The target is a TPR repeat protein from Bacillales.

Target sequence: MRWQTTDVDTYQQSKAYVDTILVPLVPVSLDDEMRSKVAMGEYISLITMEMEKQFRGRLLQLPPLMYPSTESEESIGERLSIWVDEFRTHEVKHVIWLTSDPRLKKLEDVAPGLLLWIPHLPVEHLDPNYRTKTIRDQMQQLLPVVMDEWRKEDGLV

Starting binder: GLEEFLEEFREKFGDEPFEKLKRFLREIYGSEEEGYEMLEAILAFYPPDFFALLAIFEKAVRNQ

All structures and binding effects described here are computed predictions, not measurements.

Step 1. E34R on the starting binder, our first reference — predicted call: no difference. Binder E34, on helix 3, sits near the like charge of target E33. Arginine turns that into a salt bridge but lies close to target K37, so one repulsion may simply replace another. The swap is not kept.

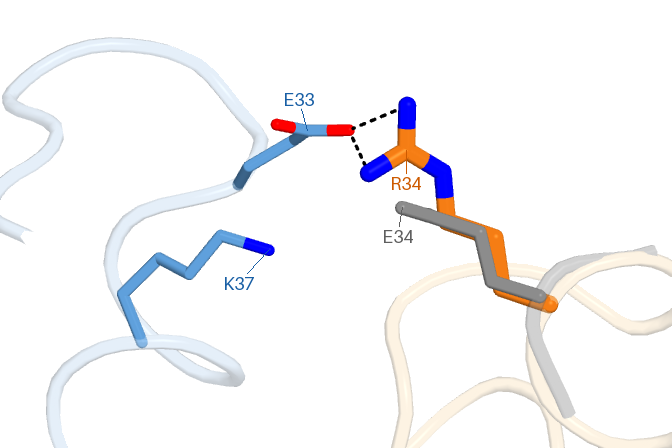
E34R beside target E33 and K37, with the old side chain gray, the new one orange and target residues blue. In every panel, a dashed line is a polar contact in that particular model; the discussion ignores those that don't recur across predictions.

Step 2. For I56V, the predicted affinity flag is flat. This helix 4 position rests against target L126 and Y130 with either side chain, so the smaller valine seems to cover the patch adequately. The reference keeps I56.

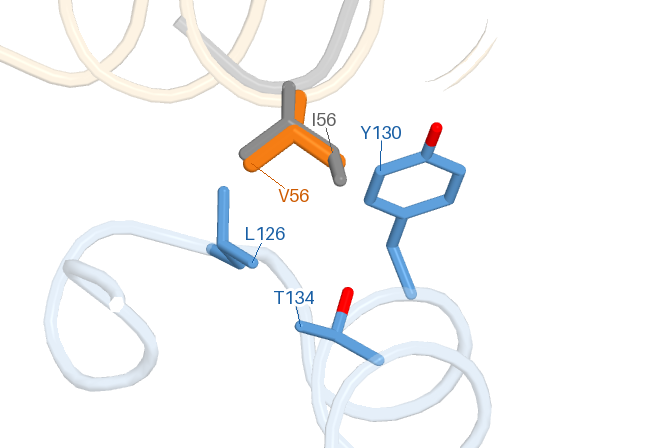
I56V with target L126, Y130 and T134.

Step 3. Scoring Y29V/E34D/I56V/K59R gives a predicted verdict of strongly detrimental. The variant cannot be placed reliably on the target, so its contacts are unknown. In the reference, binder Y29 on helix 2 lies against target H120 and hydrogen bonds to its backbone. A valine side chain cannot make that bond, a plausible cause that this step does not isolate. Nothing carries forward.

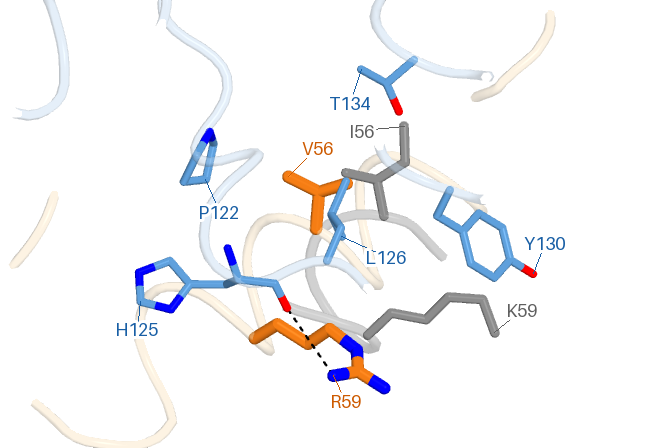
I56V and K59R with target P122, H125, L126 and Y130.

Step 4. In a word, the prediction for I42Q is better. Binder I42, on helix 3, makes nonpolar contact with target P119 and L121. Glutamine preserves this and adds hydrogen bonds to the target's P119 backbone and to Q138. Nearby, binder F45 gains contact with target I118 and Q138, while binder Y46 gives up target L121 and its own bond to Q138. The likely benefit is satisfying polar groups at the edge of a hydrophobic patch while still covering it. This becomes the reference.

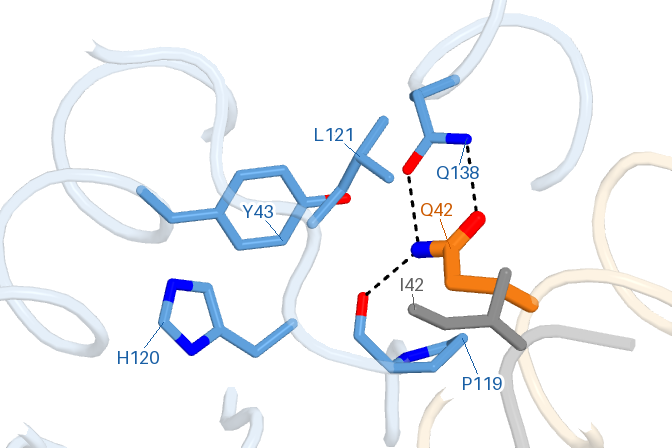
I42Q with target P119, H120, L121 and Q138.

Step 5. F45Q — predicted call: much worse. From a binder loop, F45 spreads across target I118, P119, Q138, Q141 and L142. Glutamine instead meets target W117 and bonds to its backbone, and binder Q42 loses its hydrogen bonds. The new polar contact apparently cannot replace the ring's broad nonpolar surface. F45 stays.

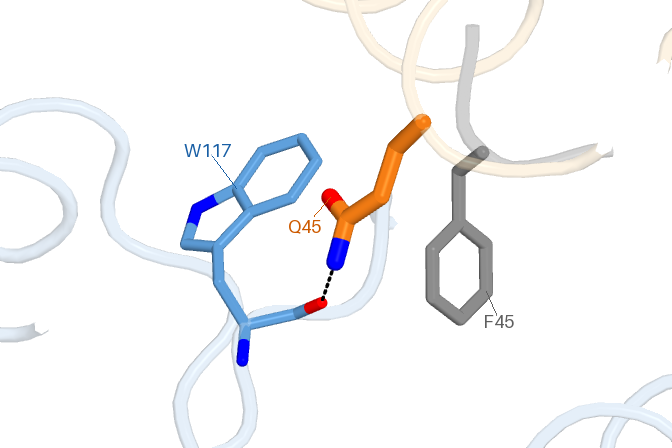
F45Q near target W117, with the old binder laid onto the new pose.

Step 6. For Y46M/L54M/K59H, the predicted affinity flag is down. In the reference, loop residue Y46 touches and hydrogen bonds to target D137; methionine only grazes target Q138 and Q141. Binder position 54 has no lasting target contact either way, and H59 adds target Y130 to the L126 contact that lysine makes. The lost bond may matter, but binder I56 and N63 also slip from target L121 and H125, respectively. The reference stands.

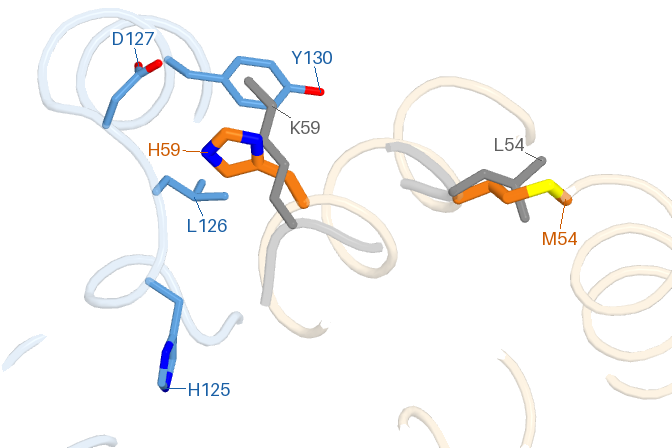
K59H and L54M with target H125, L126, D127 and Y130.

Step 7. The computed verdict on E27S/Y29P/F57A/K59R is strongly detrimental. No trustworthy binding arrangement emerges. Proline removes the tyrosine that bonds to target H120 and may distort helix 2, while alanine removes the ring that covers target L121 and P122. Either could be costly, though the swaps cannot be judged separately. All are dropped.

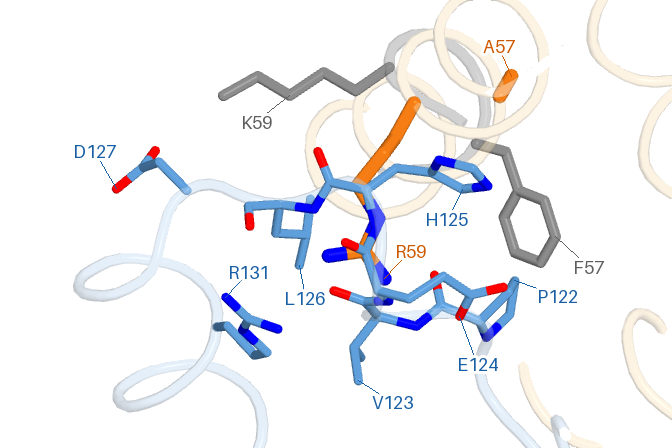
K59R and F57A laid onto the earlier design's pose, near target P122, H125, L126 and D127.

Step 8. Summed up briefly, I28Q/M38Q/F45Y is predicted to be far worse. Binder Q28 gains a hydrogen bond to target E124, and Q38 gains one to the target's H120 backbone. However, the methionine's contacts across target P102, W117 and P119 disappear, and Y45 leaves the phenylalanine's patch for target W117. Bonds from binder Q42 and Y46 also go. As in step 5, trading nonpolar coverage for polar groups looks unfavorable here, and the reference is unchanged.

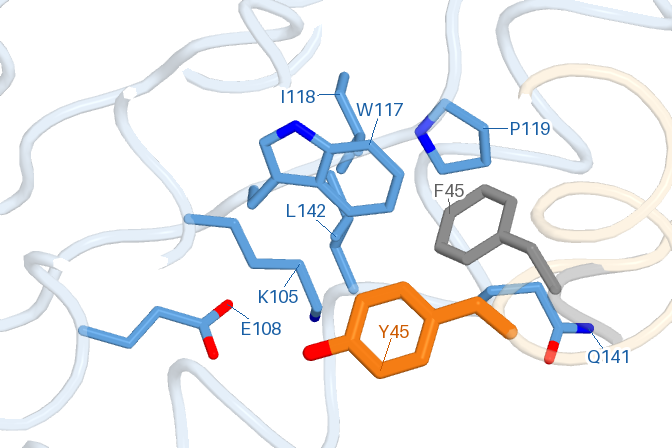
F45Y with target W117, I118, P119, Q141 and L142.

Step 9. F24A/E27K/Y29F/A41M — modelled call: much worse. The complex is too uncertain to read contacts from. In the reference, binder F24 lies on target P122 and H125, and A41 sits against target W117 and P119. Shrinking the first could leave a gap, enlarging the second could crowd the interface, and Y29F deletes the hydroxyl available to target H120. None is kept.

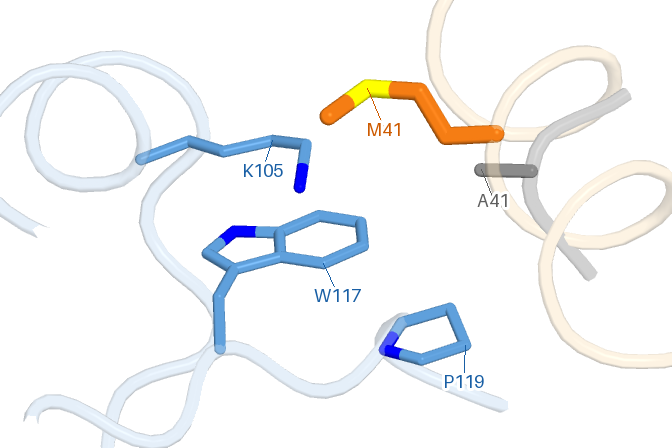
A41M with target K105, W117 and P119.

Step 10. For I56V/K59H, the computed affinity flag is down. Valine retains target L121, L126 and Y130, and histidine reaches Y130 as well as L126. As in step 6, binder N63 loses contact with target H125. Since I56V alone is neutral in the starting binder, suspicion falls on H59 or the pairing in this background. Both are set aside.

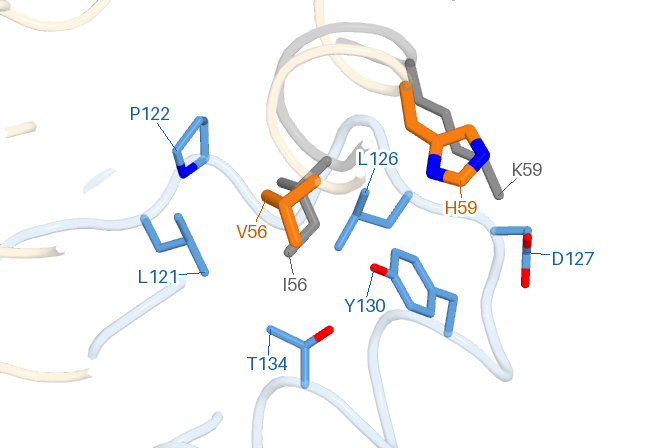
I56V and K59H with target L121, L126, D127 and Y130.

Step 11. Scoring A52L returns a predicted verdict of strongly detrimental. Both side chains, on helix 4, only brush target Y130, but binder I56 loses its contact with that ring. The added bulk may disturb how the helix sits, although the contacts do not explain so large a drop. A52 stays.

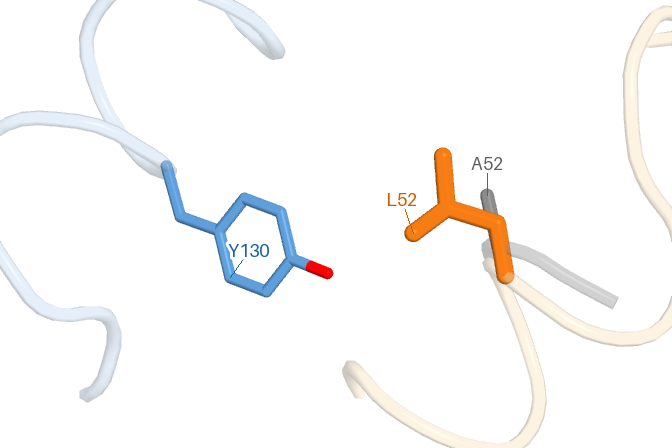
A52L beside target Y130.

Step 12. One word for the F24L/I28T/Y46M prediction: better. On helix 2, leucine holds the same target P122 and H125 as phenylalanine, and threonine settles on P122 where isoleucine only skims the surface. Binder M46 gives up the bond to target D137 and lightly touches Q141. Elsewhere, binder K59 gains target Y130 and binder A60 gains target P122, while binder Q42 loses its bond to the target's P119 backbone. A closer fit around P122 may outweigh the losses, but no single swap can be credited. All three enter the reference.

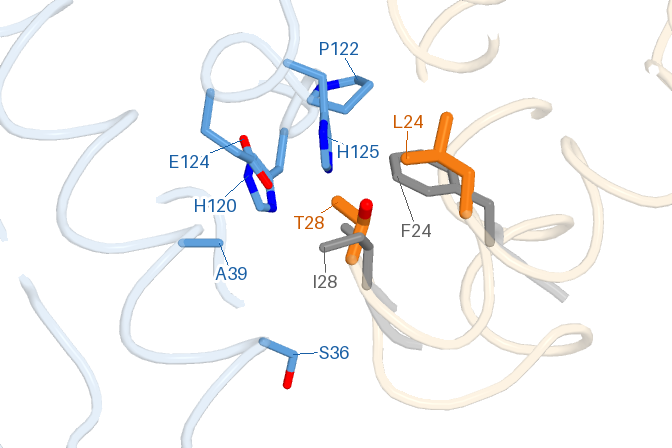
I28T and F24L with target H120, P122, E124 and H125.

Step 13. Q42N/K59H — predicted call: better. The shorter amide stays against target P119 and L121 and bonds to the H120 backbone instead of Q138. Where lysine touches only target Y130, histidine spans L126, D127 and Y130 and hydrogen bonds to D127, as binder N63 now does too. These D127 bonds are absent in steps 6 and 10, so the value of H59 may depend on its surroundings, or N42 may supply the gain. The pair is carried forward.

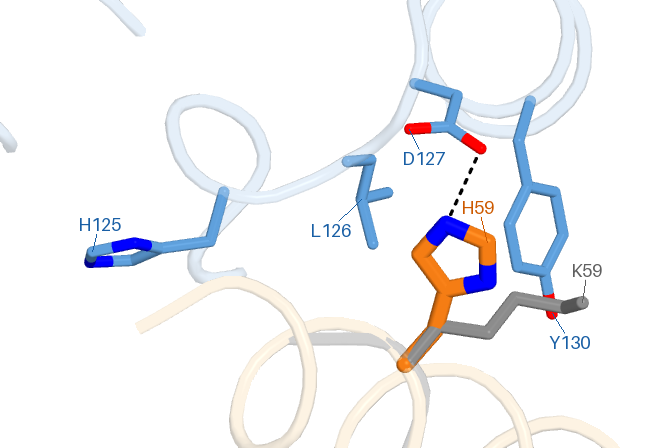
K59H with target H125, L126, D127 and Y130.

Step 14. For P47K/P48M/H59Q/Q64L, the predicted affinity flag is up. The binder's loop prolines make little or no target contact, whereas both replacements hydrogen bond to target Q141 through their backbones. Proline lacks a backbone NH and restricts the chain, so its removal may matter more than which side chains arrive. Binder Q59 keeps histidine's neighbors and bonds to the backbone of target D127, while position 64 remains at the fringe of target H125. The swaps are not tested apart, and together they become the reference.

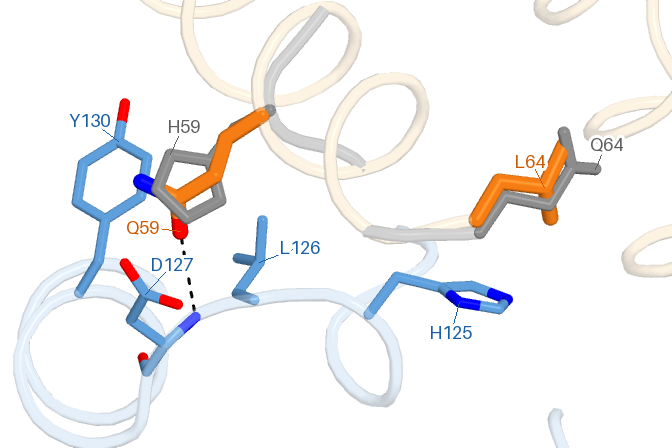
H59Q and Q64L with target H125, L126, D127 and Y130.

Step 15. The modelled verdict on N42Y/A55L/F57M is strongly detrimental. Tyrosine still meets target P119 and L121 but exchanges the H120 backbone bond for one to Q138. Binder M57 keeps target P122 without reaching L121, binder A60 loses P122, and position 55 stays in glancing contact with target Y130. Extra bulk and thinner coverage of this hydrophobic stretch are both possible causes. The reference holds.

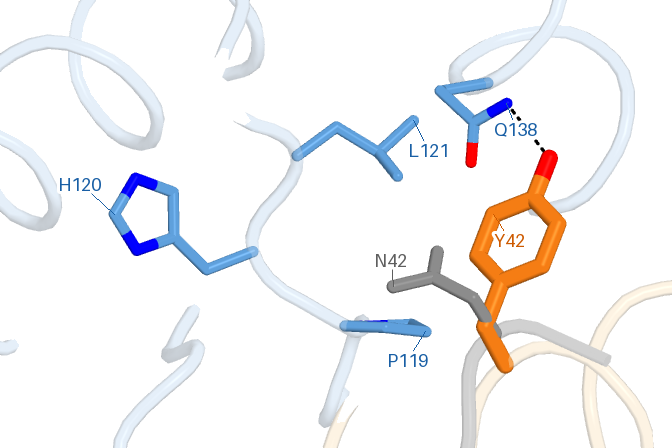
N42Y with target P119, H120, L121 and Q138.

Step 16. In a word, M38S is predicted to be worse. Methionine reaches from helix 3 across target P102, W117, P119 and H120, while serine makes no persistent contact. This isolated swap suggests that the long, flexible nonpolar side chain usefully fills that site. M38 stays.

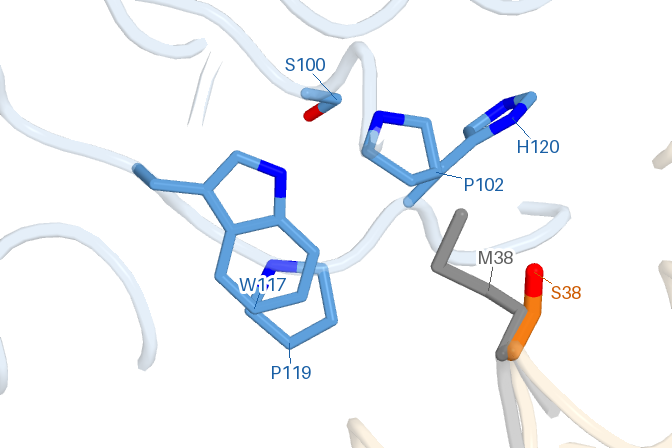
M38S with target P102, W117, P119 and H120.

Step 17. N42F/A55L — computed call: much worse. Phenylalanine lies against target P119, H120 and L121 but cannot make asparagine's bond to the backbone. Binder L55 again hardly reaches target Y130. A ring may be too large at binder position 42, but A55L accompanies both aromatic swaps and could also be responsible. Neither is kept.

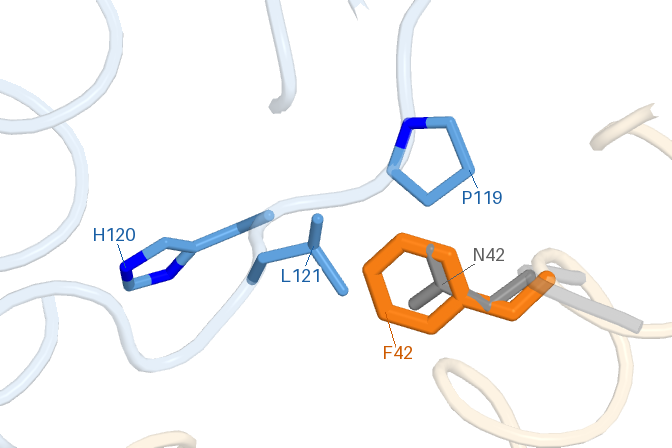
N42F with target P119, H120 and L121.

Step 18. For E27Q/Y29I/K47T/Q59Y, the predicted affinity flag is sharply down. Binder I29 touches target H120 without tyrosine's hydrogen bond, and binder M38 loses target W117 and P119. Binder position 27 stays peripheral, T47 adds contact with target Q141, and Y59 still bonds to target D127. The loss of Y29 is thus the leading suspect, though it is not isolated. The swaps are dropped.

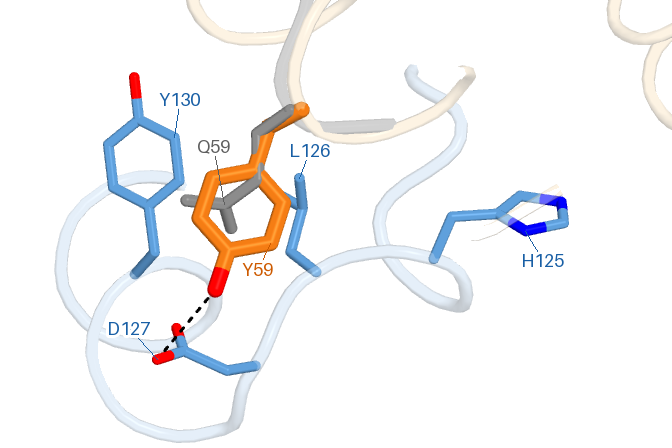
Q59Y with target H125, L126, D127 and Y130.

The best design is the reference from step 14, carrying F24L/I28T/I42N/Y46M/P47K/P48M/K59Q/Q64L relative to the start. It is predicted to bind far better than the starting binder, with a confidently modelled interface.

Final binder: GLEEFLEEFREKFGDEPFEKLKRLLRETYGSEEEGYEMLEANLAFMKMDFFALLAIFEQAVRNL

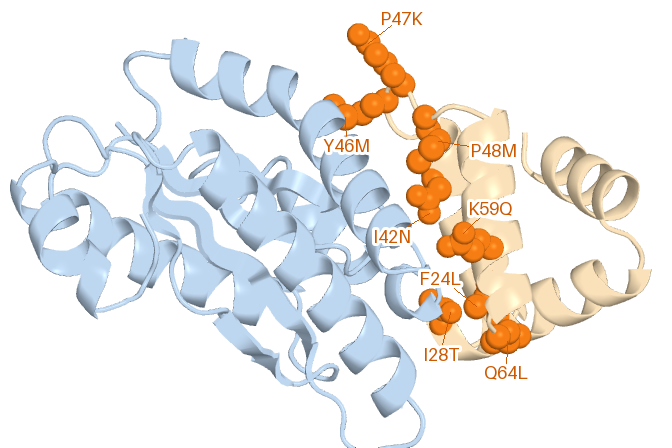
The whole final complex, with the target pale blue, the binder pale orange and side chains that differ from the start as orange spheres.

The predictions favor a binder that covers the target's W117 to P122 stretch with nonpolar side chains while hydrogen bonding to its backbone. Single swaps support a long hydrophobic residue at binder position 38, phenylalanine at 45 and an amide at 42, where glutamine helps alone and asparagine appears in the best design. Binder Y29 and N42 both bond to the backbone of target H120. Every variant lacking Y29 fares far worse, though each carries other swaps.

Around that core, the favored design surrounds target P122 with binder L24, T28, F57 and A60, and sets a branched aliphatic residue at 56 against target L126 and Y130. Polar binder residues at 59 and 63 engage target D127, and a proline-free backbone at 47 and 48 engages target Q141. Most of these preferences rest on grouped swaps or modelled contacts alone.

The predictions disfavor a short polar residue at binder position 38, glutamine at 45 and leucine at 52. Less certainly, they disfavor a ring at 42, added bulk at 55 and loss of the ring at 57. New hydrogen bonds appear to pay when the nonpolar coverage beside them survives.